Refining a minibinder against a GntR-type protein

The target is a bacterial protein containing a GntR-type helix-turn-helix domain. Its binding site is made of two loops and the start of an adjoining helix, and the binder is an 85-residue miniprotein.

Target sequence: MAWTLDSDRPIFLQIVERIQTDIVSGRYQPGDKLPSVRDLAAEASVNPNTMQKAFAELERTGLVYSRRTSGRFITEDCHMIEQLKTSLATKKMEEFLAQMRQLGFQNDEILSLMNQTMKGEKQ

Starting binder sequence: SPGFSIEKPEEGELIVYLKELTEKTFEEIIKTIDEEAKKAGRELKVTVIVDKGLDRRAAWNFAYKLARVSIQRKINARISIRFEQ

Predicted structure:
Amino acid sequence: MAWTLDSDRPIFLQIVERIQTDIVSGRYQPGDKLPSVRDLAAEASVNPNTMQKAFAELERTGLVYSRRTSGRFITEDCHMIEQLKTSLATKKMEEFLAQMRQLGFQNDEILSLMNQTMKGEKQ
Amino acid sequence: SPGFSIEKPEEGELIVYLKELTEKTFEEIIKTIDEEAKKAGRELKVTVIVDKGLDRRAAWNFAYKLARVSIQRKINARISIRFEQ
């Protein structure tokens, strides 16, 4: 399965974001073994060094851990996963609000538009 | 019979053997975690061990919700999940 990567942004950050989303959504479950750096780099059509950089970042943040001789695994820490979900949602909300304010919308207008959009989704 | 059992191998540690994914079991587990965290006087390390007969994704969602509720209620615990075999 090929990944869709945007050449306008650092590739390793998009890899990190994809794996973070997979963890939060449950596509990777706690304790699951990740594919090797080499295998995942081939799947994503990226340089193995770039994939290694993304894995290093995931390990630094504690979302992925290494077992000697066994590979790399998704954290079993449910608090860390919950905190990740909240952090990802907050970042997207901040980006959305910044864009709406740049277009000149005030808070009440933003809330009204969000409410209407959410009502349309329930139809 | 209860939807879970517990083991306290050391002070500040709690093992929860999860057997059912019902709302009743959820509320009893969160209450137990809260009580044990208060007794510990420090961050309680909770390991939820999922019974082999339970659906893995449903059990994962159950444990994830335990962590979310513990954060919301400011329970001084850190919850990890393990699946039997």

All structures and outcomes here are computed rather than measured, so any statement about binding is a prediction drawn from a modeled interface.

In the starting design, the binder's second helix lies across the target from the loop spanning G26 to D32 to the helix beginning at C78. The binder's fourth strand runs alongside target residues E76 to H79, forming hydrogen bonds through its backbone. Each variant adds one mutation to the best design so far, which at first is the starting design.

The first variant carries R57I, in the binder's helix, where the arginine rests on target G26 and hydrogen bonds to its backbone. It is predicted to bind more weakly, and the mutation is dropped. No reliable bound structure emerges, but an isoleucine side chain cannot donate that hydrogen bond, which may account for the loss.

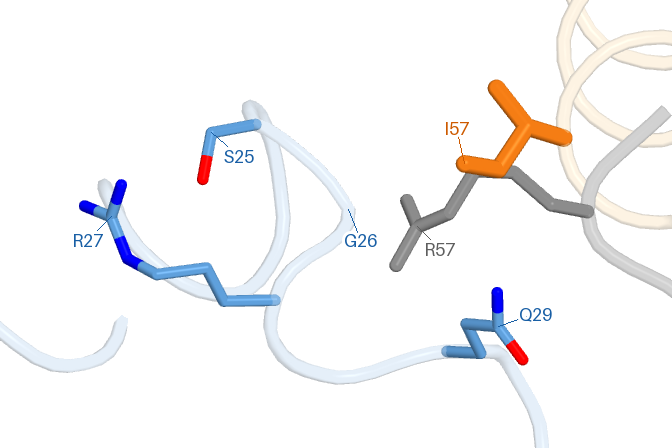
R57I is shown with the old side chain in gray, the new one in orange, and target S25, G26, R27 and Q29 in blue. Only one of the repeated predictions is pictured each time, with dashes for its possible hydrogen bonds; the discussion ignores those that don't recur across predictions.

R78K changes a binder strand arginine that touches target D77 and H79 and forms a salt bridge with D77. The calculation disfavors it and leaves the binder's placement uncertain. Lysine keeps the positive charge, so charge alone seems insufficient here, and the flat, hydrogen-bonding end of arginine may matter too.

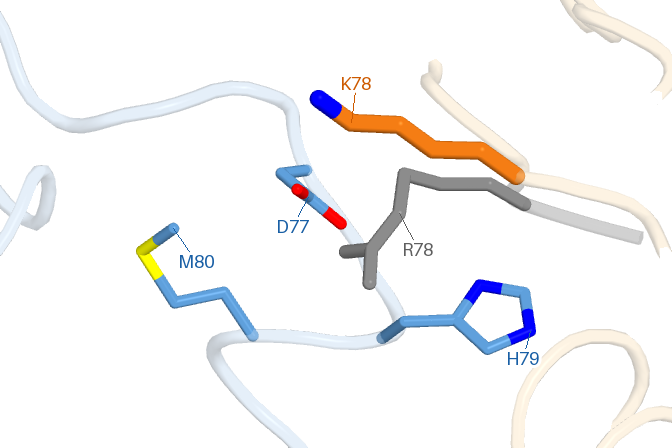
R78K is shown beside target D77, H79 and M80.

Further along the strand, I81M replaces a binder isoleucine that sits against target P30 and C78 and shares a backbone hydrogen bond with target E76. Predicted binding is about the same, so isoleucine stays. Methionine loses the C78 contact but keeps the other interactions, suggesting some latitude in the shape of this hydrophobic side chain.

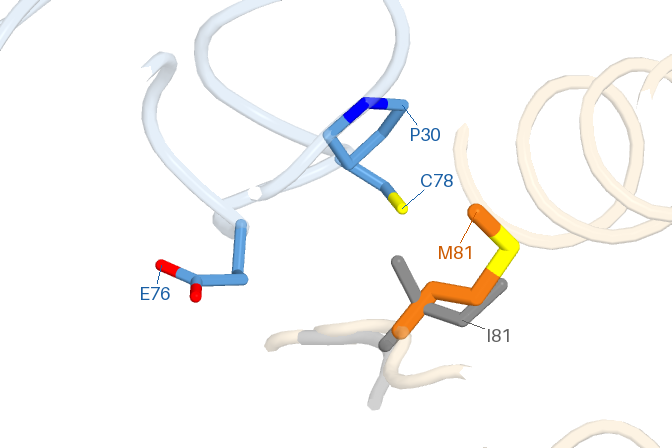
I81M is shown with target P30, E76 and C78.

A67Y puts an aromatic ring on the binder's helix, where alanine lies against target C78 and H79. The predicted effect is strongly negative. The complex cannot be modeled with confidence, but a likely explanation is that tyrosine does not fit in a space that suits a methyl group.

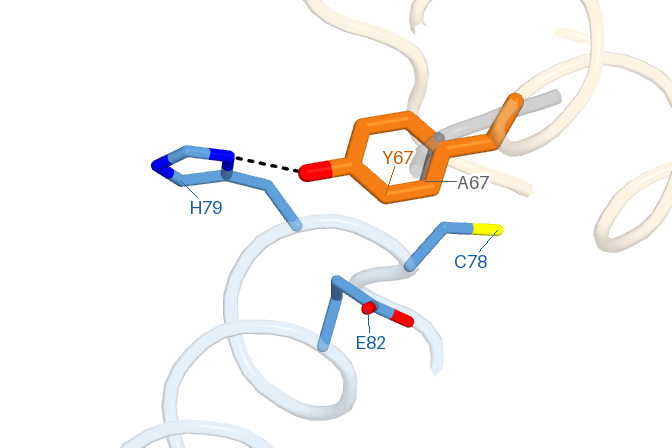
A67Y is shown near target C78, H79 and E82.

R78I gives the binder's strand a branched hydrophobic residue in place of the arginine that pairs with target D77 and touches H79. This variant is expected to be a much weaker binder, and it has no dependable docking arrangement. Isoleucine probably leaves the target's aspartate without a polar partner.

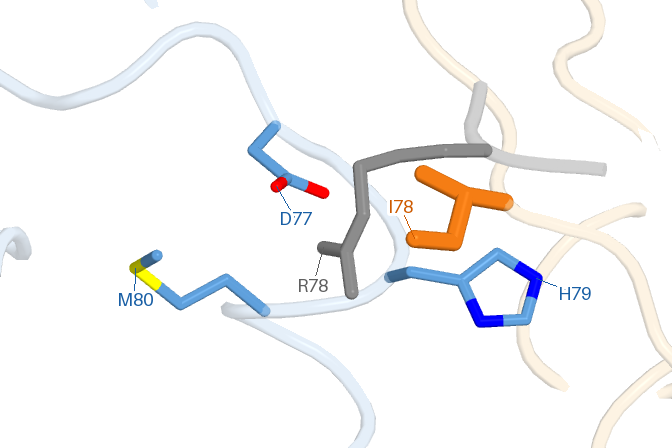
R78I is shown beside target D77, H79 and M80.

S80Y enlarges a binder strand serine that only grazes target E76, D77 and C78. The variant is predicted to bind more tightly and becomes the best design so far. Tyrosine lies against target E76 and D77, while binder Y64 gains contact with target C78 and binder R57 loses its hydrogen bond to target G26. The ring plausibly helps by covering surface that serine can hardly reach.

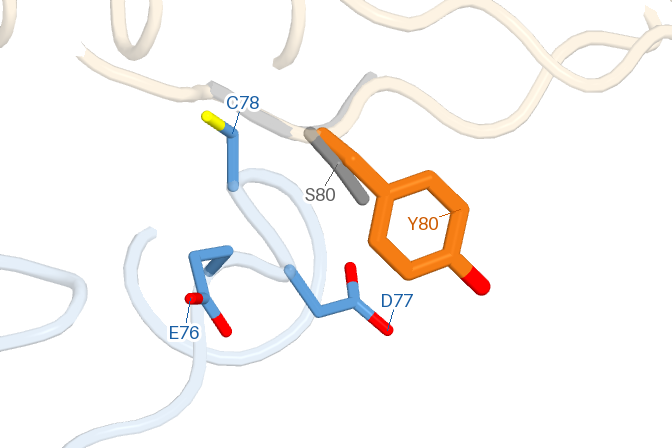
S80Y is shown with target E76, D77 and C78.

With S80Y in place, R78E reverses the charge of the binder arginine that contacts target H79 and forms the salt bridge with D77. It is heavily disfavored by the calculation. Although the new contacts cannot be assigned, repulsion between the glutamate and target D77 is a reasonable inference.

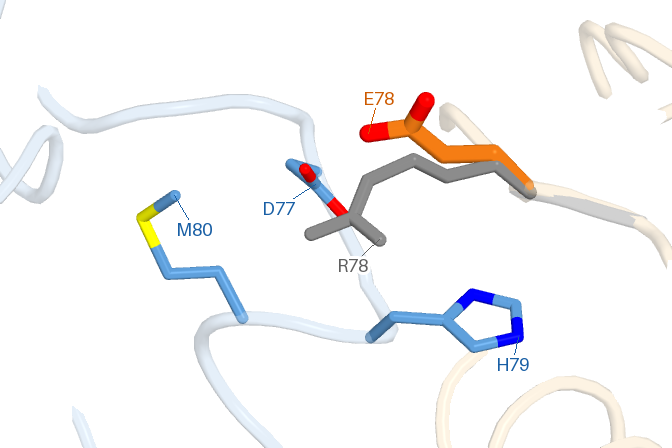
R78E is laid onto the earlier design's pose, beside target D77, H79 and M80.

A63Y changes a binder helix alanine that has only marginal contact with target C78. Binding is predicted to be much weaker, and no trustworthy complex results. A light contact need not mean spare room, and here the helix may pass too close to the target to admit a ring.

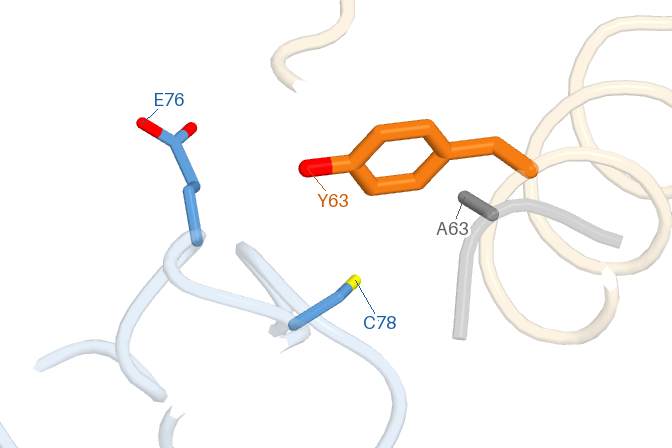
A63Y is shown near target E76 and C78.

R68F replaces a binder helix arginine that now both rests on target E82 and forms a salt bridge with it. The predicted effect is neutral, and the mutation is not kept. Phenylalanine still touches E82, without the charge pairing. Binder Y64 trades target C78 for E82 and K85, and binder W60 loses contact with target Q29, so gains and losses may cancel.

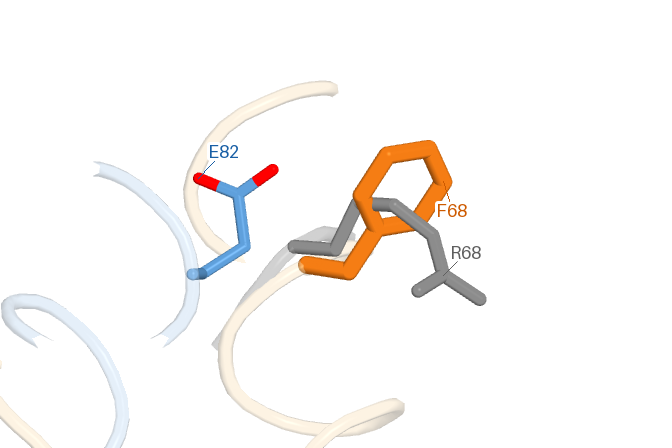
R68F is shown beside target E82.

R68K shortens the same binder arginine, the salt-bridge partner of target E82, while preserving its charge. Again predicted binding hardly changes, and arginine stays. Lysine touches E82 without a salt bridge. Binder Y64 leaves target C78 and I81 to hydrogen bond with E82, and binder R57 regains its bond to target G26. Together, the two variants suggest that this salt bridge is dispensable.

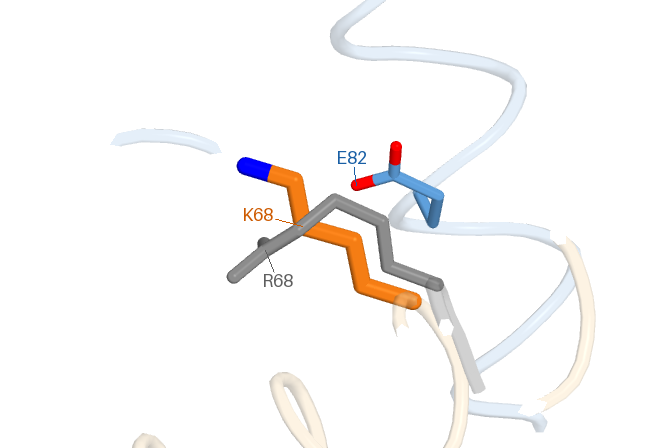
R68K is shown beside target E82.

A67G removes the binder methyl group that meets target C78 and H79. The variant is predicted to bind far more weakly, with no well-defined position on the target. Glycine gives up side-chain packing and tends to destabilize helices, and either could contribute. Taken with A67Y, this points to a narrow size preference.

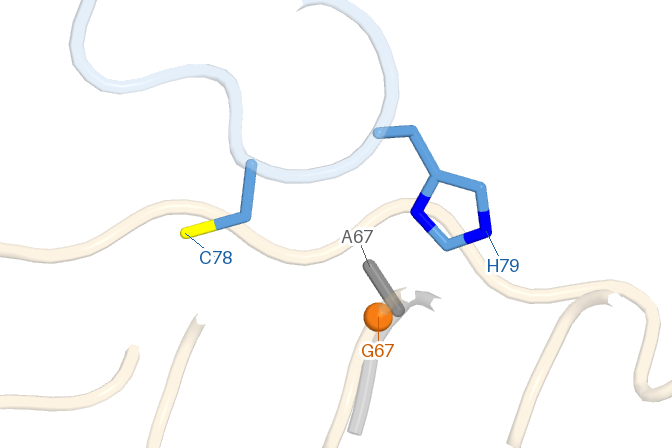
A67G is shown with target C78 and H79.

One helical turn along, S70G removes a binder serine side chain at a position that hydrogen bonds to target H79 in the best design so far. The calculation shows no clear preference, so serine is retained. Glycine makes no consistent contact with the target, which suggests that the bond adds little, perhaps because other binder residues already engage the histidine.

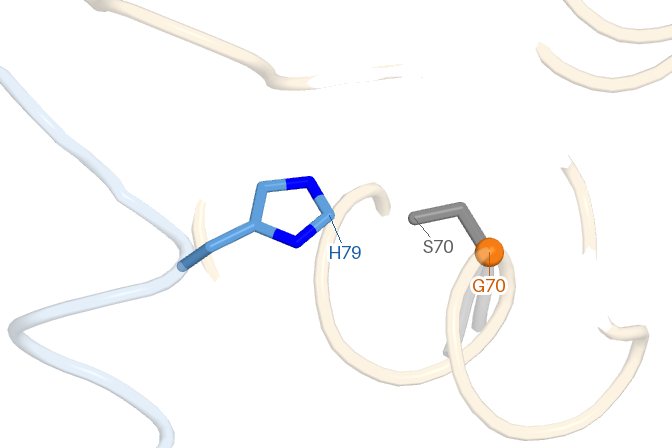
S70G is shown near target H79.

Y64L places a smaller, aliphatic residue on the binder's helix, where tyrosine touches target P30, C78 and I81. The predicted effect is positive, and the mutation is carried forward with S80Y. Leucine keeps contact with target C78 and I81 but not P30, and binder W60 no longer touches target Q29. A compact nonpolar side chain may fit this hydrophobic patch better, though the contacts alone do not explain the gain.

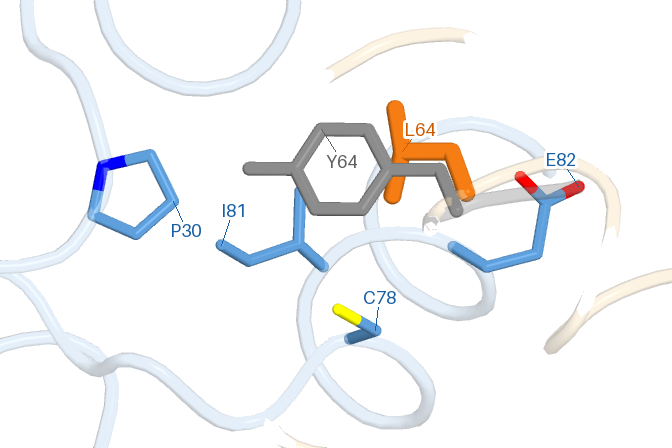
Y64L is shown among target P30, C78, I81 and E82.

W60A cuts back a binder helix tryptophan that lies on target G26 and P30. This variant is predicted to bind much more tightly and becomes the best design so far. Alanine touches target Q29. Binder R57 also reaches Q29 and recovers its hydrogen bond to the target G26 backbone, while binder L64 gains target P30.

Some contacts disappear, namely the hydrogen bonds from binder R56 to target Q29 and from binder R57 to the target S25 backbone, along with the packing of binder I79 against target C78. The bulky indole may have been holding the helix away from its best fit on the loop, in which case removing it lets the neighbors settle.

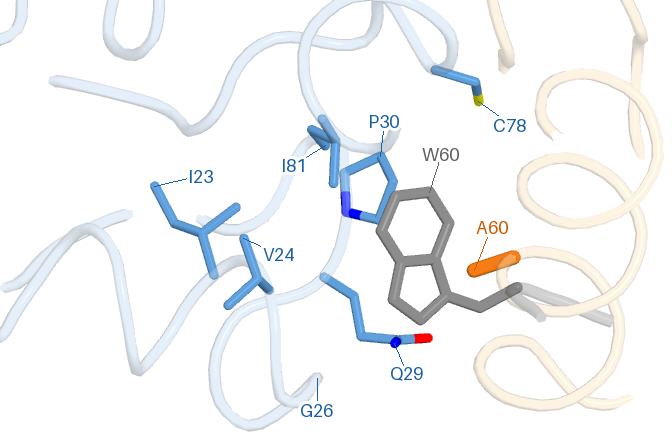
W60A is shown with target I23, V24, G26, Q29, P30, C78 and I81.

On this background, A77L enlarges a binder strand alanine whose backbone hydrogen bonds to target H79. Expected binding is essentially unchanged, and alanine stays. The bond persists, and binder I79 again rests against target C78. The tolerance probably arises because this position engages the target through its main chain.

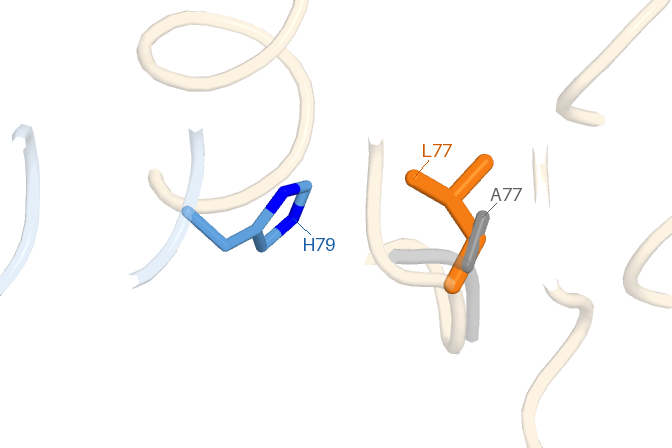
A77L is shown beside target H79.

R78H substitutes an imidazole ring for the binder arginine that lies against target D77 and H79 and pairs with the charge of D77. It is neither favored nor disfavored by the calculation, so arginine remains. Histidine touches both residues and forms a hydrogen bond to D77 in place of the salt bridge. A flat hydrogen-bond donor may be what this position needs, although lysine, isoleucine and glutamate were tried in earlier designs, so the comparison is imperfect.

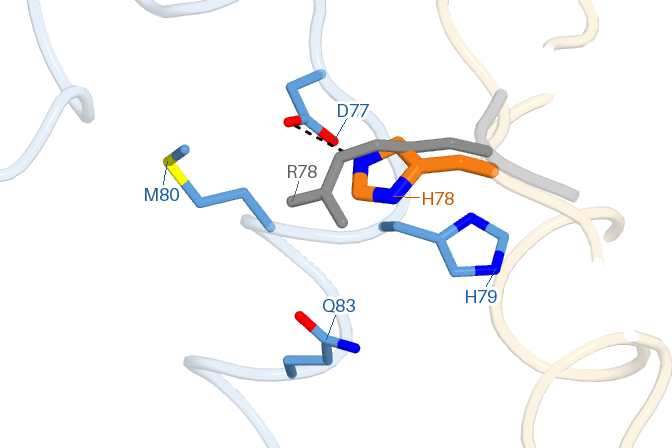
R78H is shown with target D77, H79, M80 and Q83.

Y80H puts a smaller ring on the binder's strand, where tyrosine now touches only target D77. The variant is predicted to bind about as well and is not adopted. Histidine contacts both target E76 and D77, and binder A60 gains target P30, so the smaller ring appears to cover this surface adequately.

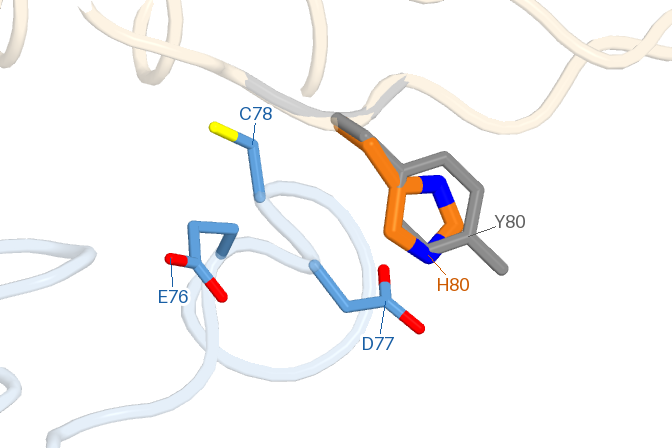
Y80H is shown beside target E76, D77 and C78.

Y80N exchanges the same binder tyrosine, resting on target D77, for a small amide. The predicted effect is negligible, and tyrosine is kept. Asparagine maintains the D77 contact, binder R56 gains a hydrogen bond to the target G31 backbone, and binder A60 touches target P30. At this stage an aromatic ring seems unnecessary, provided the side chain reaches the aspartate.

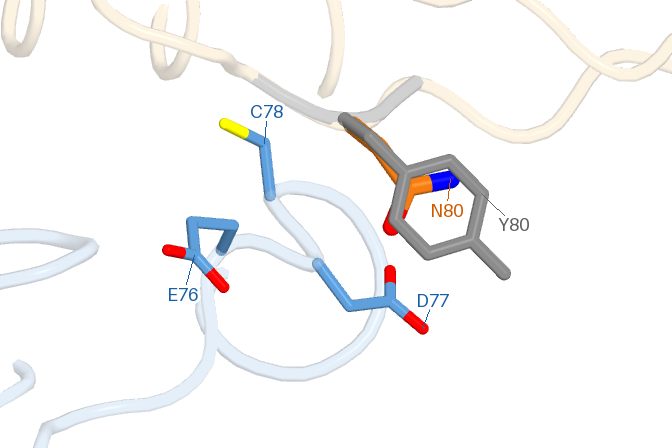
Y80N is shown beside target E76, D77 and C78.

A67I adds branched hydrophobic bulk where the binder's alanine meets target C78 and H79. The result is expected to be a far weaker binder, and its bound arrangement is unresolved. As with tyrosine, crowding is the likely cause, even though the new side chain is entirely nonpolar.

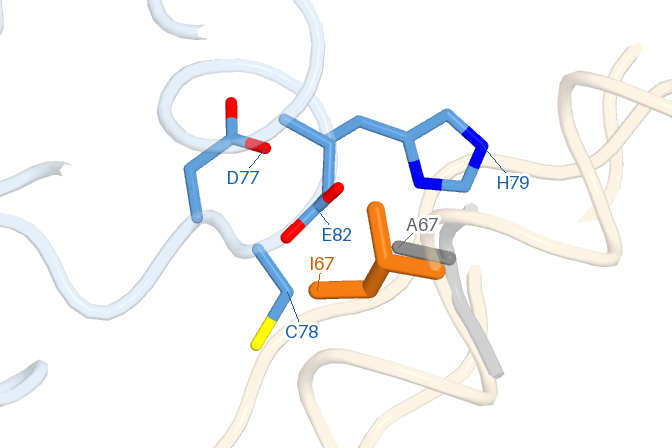
A67I is laid onto the earlier design's pose, near target D77, C78, H79 and E82.

The best design overall combines S80Y, Y64L and W60A. It is predicted to bind much more tightly than the starting design, and its interface is modeled with confidence.

Final binder sequence: SPGFSIEKPEEGELIVYLKELTEKTFEEIIKTIDEEAKKAGRELKVTVIVDKGLDRRAAANFALKLARVSIQRKINARIYIRFEQ

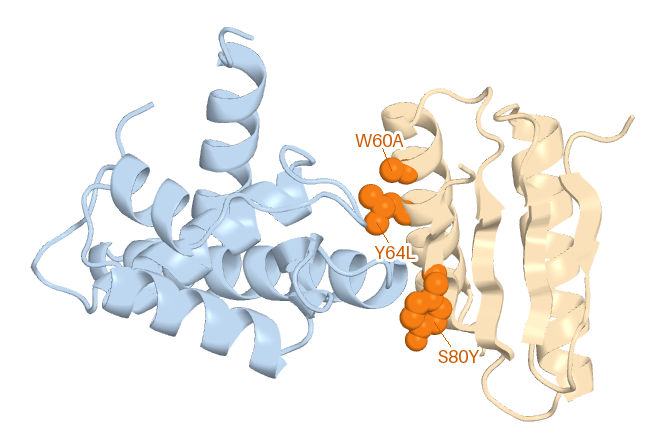
The whole final complex is shown with the target in pale blue, the binder in pale orange, and the side chains that differ from the start as orange spheres.

Against this target, the predictions favor a closely fitting helix with compact side chains at its center. That means alanine rather than tryptophan at binder position 60, beside target Q29, and leucine at 64, against target P30, C78, I81 and E82. Alanine is favored at binder position 67, where both larger and smaller residues fare badly, and over tyrosine at 63. Binder R57 is preferred to isoleucine, probably for its bond to the target G26 backbone, whereas binder positions 68 and 70 tolerate the changes tried. Binder R56 pairs with target D32 and binder I71 touches target H79, but their importance is untested.

Along the strand, the favored design makes backbone hydrogen bonds from binder positions 77, 79 and 81 to the target stretch from E76 to H79. The predictions support arginine or histidine at binder position 78 as a partner for target D77, a side chain at 80 that reaches the same aspartate (tyrosine, histidine or asparagine), and a hydrophobic residue such as isoleucine or methionine at 81. Above all, they argue against bulk at binder positions 60, 63 and 67, glycine at 67, and an acidic or purely hydrophobic residue at 78, where even lysine falls short.